The starting design is a 125-residue nanobody that rests its CDR1 and CDR3 loops against an AlpA family phage regulatory protein from Chromatiaceae. Every structure and every effect on binding described here comes from computation, and none has been measured.

Target sequence: MHTPATPRRYLRERALAEHLSVHRSTLRRWVARGLMPAPIRLGLRTVVWDAEEIEHWQAARAAAPRGQPE

Starting design: QVQLVESGGGSVQAGGSLRLSCVASGDTYAIRTMGWFRQAPGKEREGVAALNTRDGDTYYADSVKGRFTVSLDNAKNTVYLQMNSLKPEDTALYYCAAGFGNVGDSYTEEQVGYWGQGTQVTVSA

The predicted pose of the binder on its target:
């Protein structure tokens, strides 16, 4: 019995920045500092984030003791 | 929610070896880094070693390079720290740590989303 996998949803940088209400430079800084899920490179100029990874990360941040990313 | 449970700590003579284990359980989907911090008495907690779970890249503090090896068993969600050629200055409480981003050329507490309870390593002269 084979159950079809749910298609992965991806977010490009602009969409993710809008989703999180931050500037794209903040995303780049957070990635560089290891504070959020790293993007996936799909091609030479195409980087995306796994939307489910972002959801898990956001949920974990909401449940954590109050520490603030920059 | 992720739980991290360390084991393998203990006492050993200088020059000896120990292997620490840390099992991650719960919702580990977004975990991208697993690694180890340590805190010696009277000192700040410092990053020791870490592994990026996706591509296997590693980080080591200069003080442990060549002596410590971090590895991961993905099937068991378990990270290991093999500690060889132990020195008294390695005496510390060792914490397993898990994070959401990749480790680069430094490994700091701001990158940690979940902490273990710690396991004591004591190295006698």
């Amino acid at each position: 019995m084979h159950t079809p996998a749910t298609p992965r949803r991806y977010l490009r940088e602009r969409a993710l920045a809008e989703h999180l209400s931050v500037h794209r430079s903040t995303l780049r800084r957070w990635v560089a500092r290891g504070l959020m899920p790293a993007p996936i490179r799909l091609g030479l100029r195409t980087v995306v984030w796994d939307a489910e990874e972002i959801e898990h990360w956001q949920a974990a941040r909401a449940a954590a003791p109050r520490g603030q990313p920059e | 929610q992720v739980q991290l449970v360390e084991s393998g700590g203990g006492s050993v003579q200088a020059g000896g070896s120990l292997r620490l284990s840390c099992v991650a359980s719960g919702d580990t989907y977004a975990i991208r880094t697993m690694g180890w911090f340590r805190q010696a008495p009277g000192k700040e907690r410092e990053g020791v070693a870490a592994l990026n779970t996706r591509d296997g890249d590693t980080y080591y503090a200069d003080s442990v390079k060549g002596r410590f090896t971090v590895s991961l068993d993905n099937a068991k969600n378990t990270v290991y720290l093999q500690m060889n050629s132990l020195k008294p200055e390695d005496t510390a409480l060792y914490y397993c740590a898990a994070g959401f981003g990749n480790v680069g050329d430094s490994y700091t507490e701001e990158q940690v989303g979940y902490w273990g309870q710690g396991t004591q390593v004591t190295v006698s002269a």

Residues are numbered sequentially along each chain, not by an antibody scheme. In CDR1, D27 hydrogen-bonds to target H56, and A30 lies against the same histidine. Binder Y29 hydrogen-bonds to target D50 and lays its ring along E52, E53 and H56 of a target helix. Binder R32 forms a salt bridge with target E53 and a hydrogen bond to the backbone of target A38. In CDR3, F100 sits on target W57 and A60, E110 pairs with target R33 and leans on L35, and Q111 hydrogen-bonds to the R33 backbone. This is the first working design, and a variant replaces it only by ranking higher.

Step 1 makes D27->H and E110->A, and the variant ranks lower. Both mutations remove an acidic side chain with a target partner: H56 for D27, and R33 for E110. The variant has no reliable placement on the target, so its new contacts are unknown and neither mutation can be singled out. The working design stays as it is.

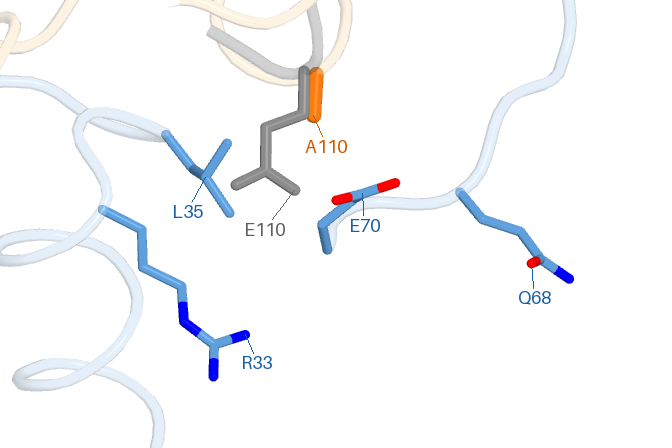
E110->A near target R33 and L35, with the old side chain in gray, the new one in orange and target residues in blue. Here and below, any dashes link polar atoms that lie close in one sampled model; the description keeps to bonds found in a majority of the models.

Step 2, A30->G alone, ranks higher. The alanine's contact with target H56 goes, and glycine only grazes target E53. Elsewhere, binder Y29 settles against target D50, F100 against target H56, and Y114 against target A60. Binder R32 loses its backbone hydrogen bond, and E110 loses its salt bridge and close contact with target L35. Removing the methyl group probably lets the aromatic side chains seat more closely, which seems to outweigh those losses. G30 is carried forward.

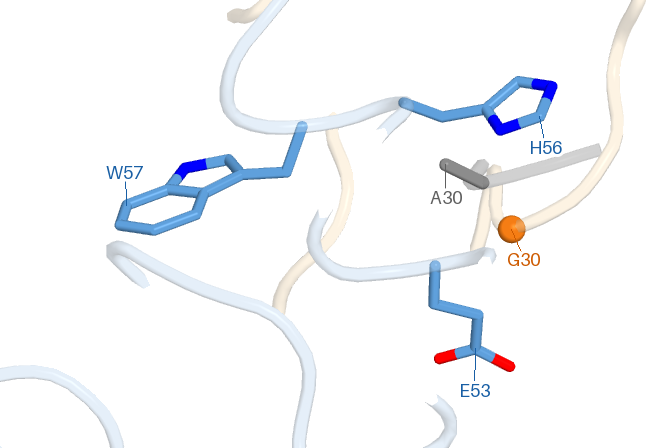
A30->G beside target E53, H56 and W57.

In step 3, D105->K and E110->Q together lift the ranking. Binder position 105 has no persistent target contact with either side chain. E110 by now only brushes target L35, and Q110 brushes target L35 and R61, so the contacts do not explain the gain. The binder's more positive net charge may contribute. Both mutations are kept.

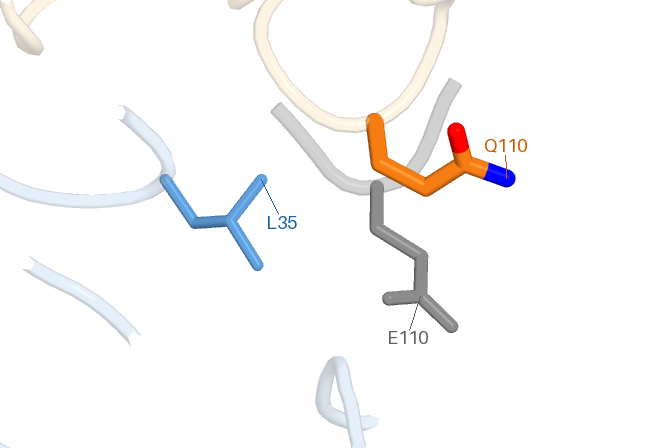
E110->Q beside target L35.

Step 4 combines F100->V, G101->E and Y114->R, and ranks far lower. In the working design, F100 covers target P37, H56, W57 and A60, Y114 also rests on A60, and G101 skims target G34 and M36. The variant cannot be placed with confidence. Losing aromatic surface and putting a charge near the target loop are both plausible causes, and the mutations are dropped.

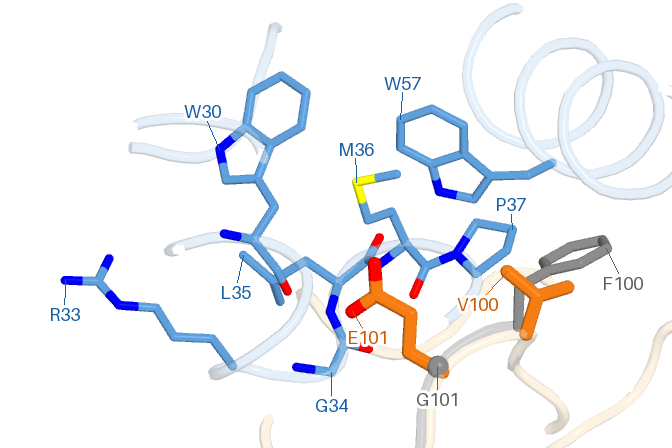
F100->V and G101->E, overlaid on the working design's pose, near target G34, M36, P37 and W57.

With N52->D, G104->S and Q111->N, step 5 ranks higher. Binder position 52 makes no lasting target contact before or after. G104 has none either, but S104 lies against target R33 and hydrogen-bonds to its backbone. Where Q111 now simply rests on target G34, the shorter N111 hydrogen-bonds to the backbone of target R33 and G34 and contacts L35. Binder Q110 gains contact with target P69, while binder R32 loses its salt bridge to target E53. The new backbone bonds are a likely source of the gain, though no mutation is isolated. All three join the working design.

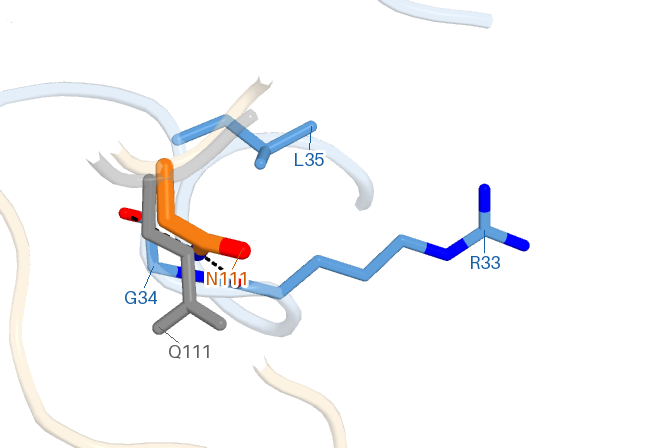
Q111->N beside target R33, G34 and L35.

Step 6 introduces D27->S, G101->Q and N102->M, and the ranking falls sharply. D27 supplies the hydrogen bond to target H56, while G101 lightly touches target G34 and M36, and N102 target G34 and A38. No dependable binding mode emerges for the variant. Serine may not replace the aspartate's bond, or the longer CDR3 side chains may crowd the target loop. None is kept.

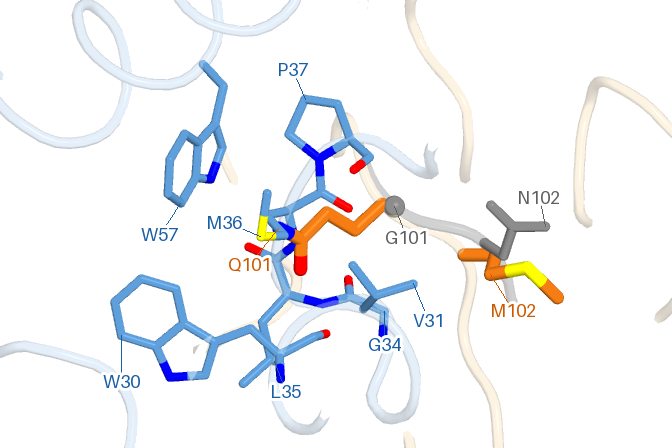
G101->Q and N102->M, overlaid on the working design's pose, near target G34, L35, M36 and P37.

Y29->T and S104->F, in step 7, rank far below the working design. Threonine is too short to span target D50, E52, E53 and H56 as tyrosine does, and phenylalanine lacks the hydroxyl that serine can offer the backbone of target R33. Either loss could matter, but the variant's placement is too uncertain to tell. Both mutations are discarded.

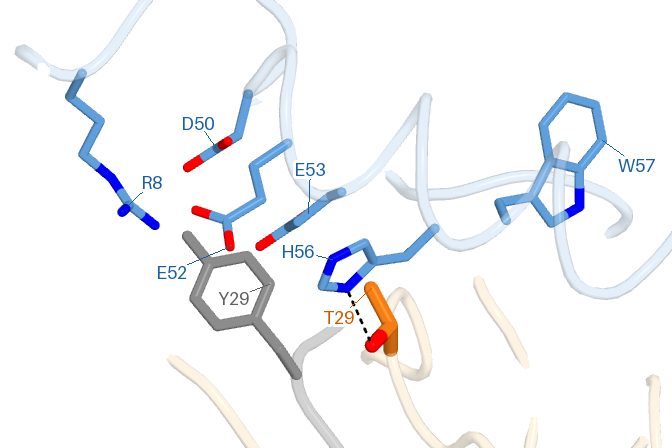
Y29->T beside target D50, E52, E53 and H56.

Step 8 is the single mutation N111->G, which ranks lower. The hydrogen bonds to the backbone of target R33 and G34 disappear, leaving faint contact with G34 and L35, and binder Q110 loses its hold on target P69. This suggests that the asparagine amide helps fasten CDR3 to the target. N111 stays.

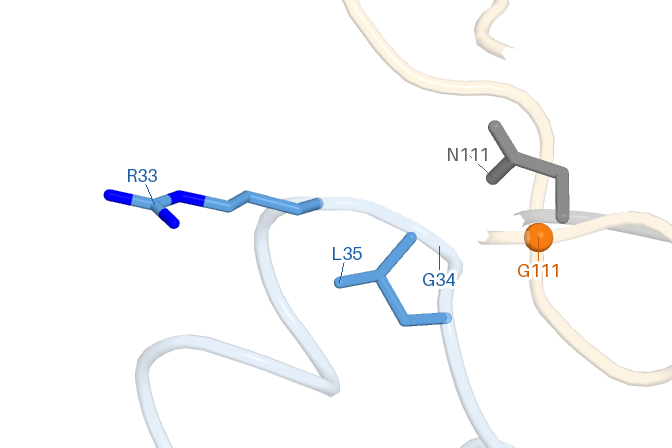
N111->G beside target R33, G34 and L35.

Step 9 makes Y29->H, G30->K and G101->S, and the result ranks much lower. It removes the tyrosine that bonds to target D50 and adds side chains where the glycines skim the target, G30 at E53 and G101 at G34 and M36. Lost contact and crowding are both possible, but there is no trustworthy pose to check them against. The working design is unchanged.

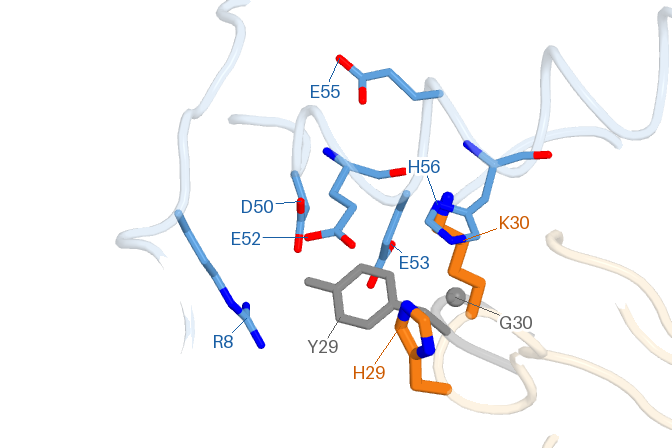
Y29->H and G30->K, overlaid on the working design's pose, near target D50, E52, E53 and H56.

In step 10, R54->Y with G101->Y ranks far lower. In the working design, R54 of CDR2 forms a salt bridge with target E53, the former partner of binder R32. Tyrosine cannot supply that charge, and at position 101 it puts a large ring where glycine lies close to target G34 and M36. The variant finds no convincing placement, and either mutation may be responsible. Neither is retained.

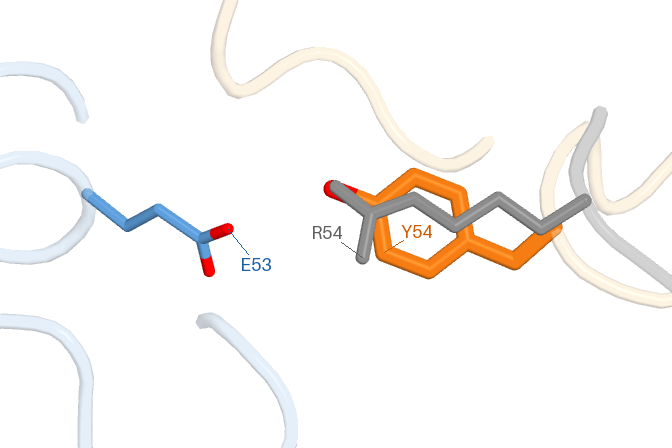
R54->Y, overlaid on the working design's pose, near target E53.

Step 11 pairs S104->T with G113->N and ranks higher. T104 still lies against target R33 but lacks the serine's backbone hydrogen bond. G113 only grazes target A60, whereas N113 lightly reaches W57 and R61 as well. Binder Q110 loses its contact with target P69. Slightly wider coverage may help, but the contacts give no clear explanation. The hydrogen bond at 104 appears dispensable here, and both mutations are carried forward.

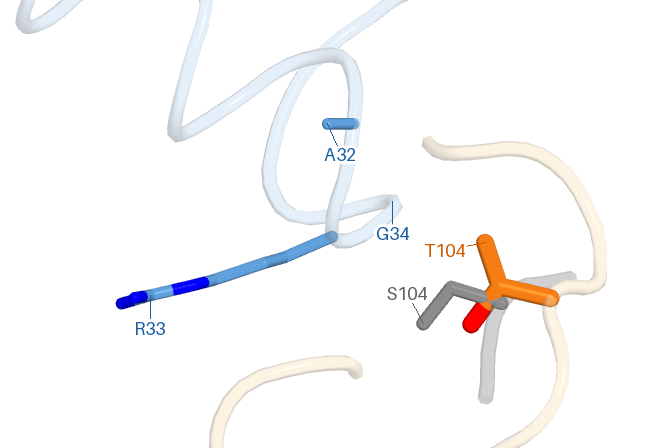
S104->T beside target A32, R33 and G34.

G101->Y, N111->H and N113->W make up step 12, which ranks far lower. Each brings a ring to the target surface: position 101 by G34 and M36, 111 where asparagine bonds to the R33 and G34 backbone, and 113 by W57, A60 and R61. Excess bulk is a reasonable guess, although the variant's contacts cannot be read reliably. All three are dropped.

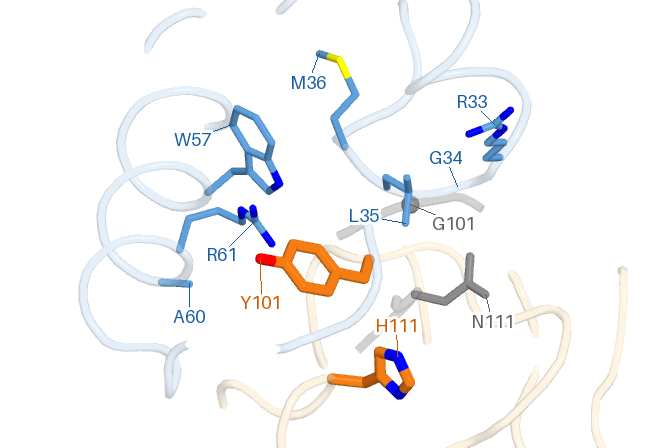
G101->Y and N111->H near target R33, G34, L35, M36 and W57.

Step 13 makes only G30->Y, and the variant lands far below the working design. Glycine just brushes target E53, and with tyrosine the binder has no well-defined position. Since even alanine ranks below glycine here, the likely reason is that a side chain holds CDR1 away from the target helix. G30 stays.

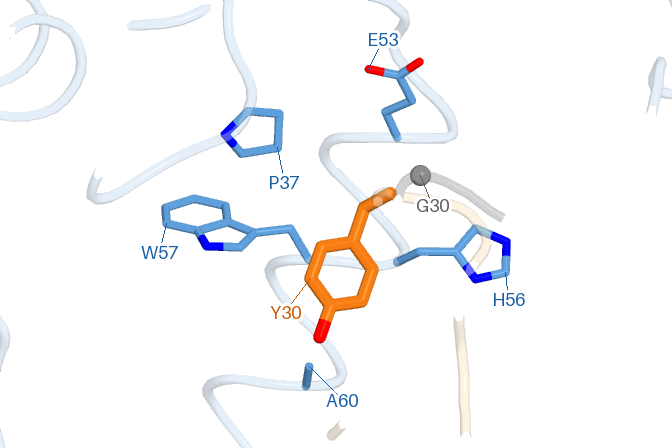
G30->Y near target P37, E53, H56 and W57.

With Y29->R and N111->T, step 14 ranks much lower. R29 forms salt bridges with target D50 and E52 and still lies along E52 and H56. However, it gives up the tyrosine's close fit against D50 and E53 and brings a positive charge near target R8. T111 only brushes target R33, G34 and L35, without the backbone hydrogen bonds. The new salt bridges apparently fail to offset these costs, and neither mutation is kept.

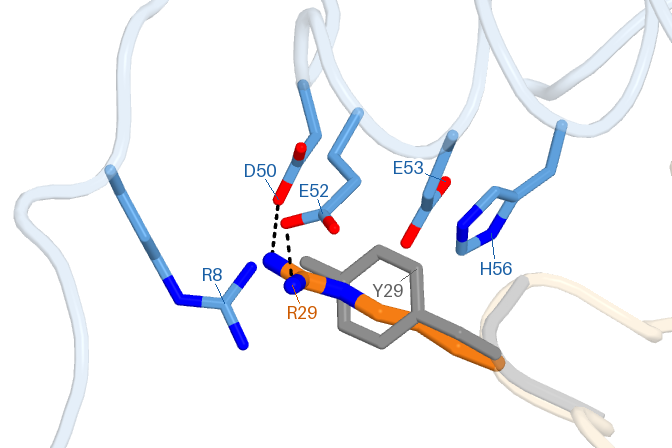
Y29->R beside target R8, D50, E52, E53 and H56.

Step 15 makes Y29->H and N111->H, and the ranking drops steeply. H29 keeps contact with target E52 and H56 but loses D50 and E53, including the hydrogen bond. H111 still bonds to the backbone of target R33 and rests on G34 and L35, but no longer bonds to G34. Each histidine seems to do only part of the job of the residue it replaces. The working design stands.

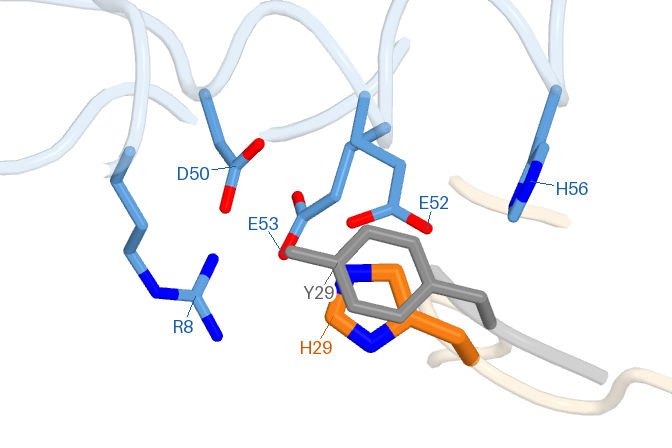
Y29->H beside target D50, E52, E53 and H56.

In step 16, G30->H and R54->E rank far lower. Histidine adds bulk where glycine skims target E53, and glutamate turns that residue's salt-bridge partner into a like charge. Crowding and repulsion are both plausible, though no reliable pose confirms either. Both mutations are discarded.

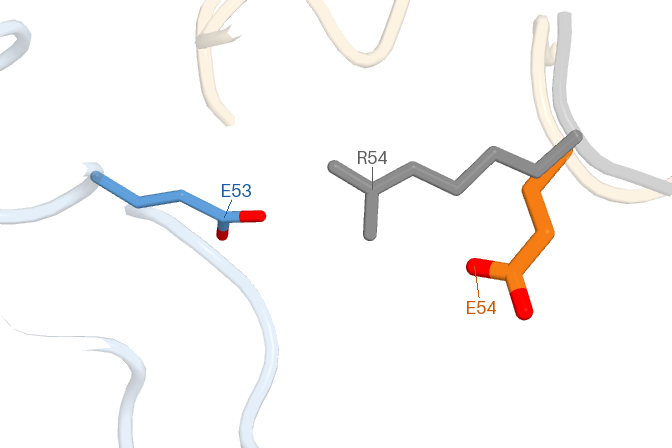
R54->E, overlaid on the working design's pose, near target E53.

The best design overall is the one from step 11. It carries A30->G, N52->D, G104->T, D105->K, E110->Q, Q111->N and G113->N, ranks far higher than the start, and has a confidently predicted interface.

Final design: QVQLVESGGGSVQAGGSLRLSCVASGDTYGIRTMGWFRQAPGKEREGVAALDTRDGDTYYADSVKGRFTVSLDNAKNTVYLQMNSLKPEDTALYYCAAGFGNVTKSYTEQNVNYWGQGTQVTVSA

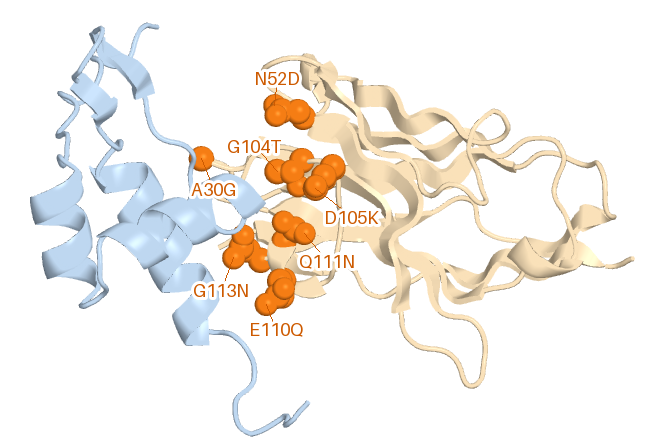
The whole final complex, with the target in pale blue, the binder in pale orange and side chains that differ from the start as orange spheres.

Against this target, the predictions favor aromatic side chains along the helix that bears H56, with well-placed polar contacts around them. Binder Y29 offers a ring for target E52, E53 and H56 and a hydroxyl for D50. F100 covers target P37, H56 and W57, and Y114 covers target A60. Around these, an aspartate at binder position 27 bonds to target H56, and an arginine at 54 pairs with target E53. A short amide at 111 bonds to the backbone of target R33 and G34, while a small residue such as threonine at 104 rests on R33. Single mutations support G30 and N111 directly; the other preferences rest on modelled contacts and combined mutations.

The predictions also favor leaving room, with glycine at binder position 30 and probably at 101, where every replacement comes in a variant that ranks far lower, though always alongside other mutations. They argue against adding bulk at those positions, giving up Y29 or F100, removing or reversing the charge of R54, and trading away the backbone hydrogen bonds of N111, even when a variant gains salt bridges elsewhere.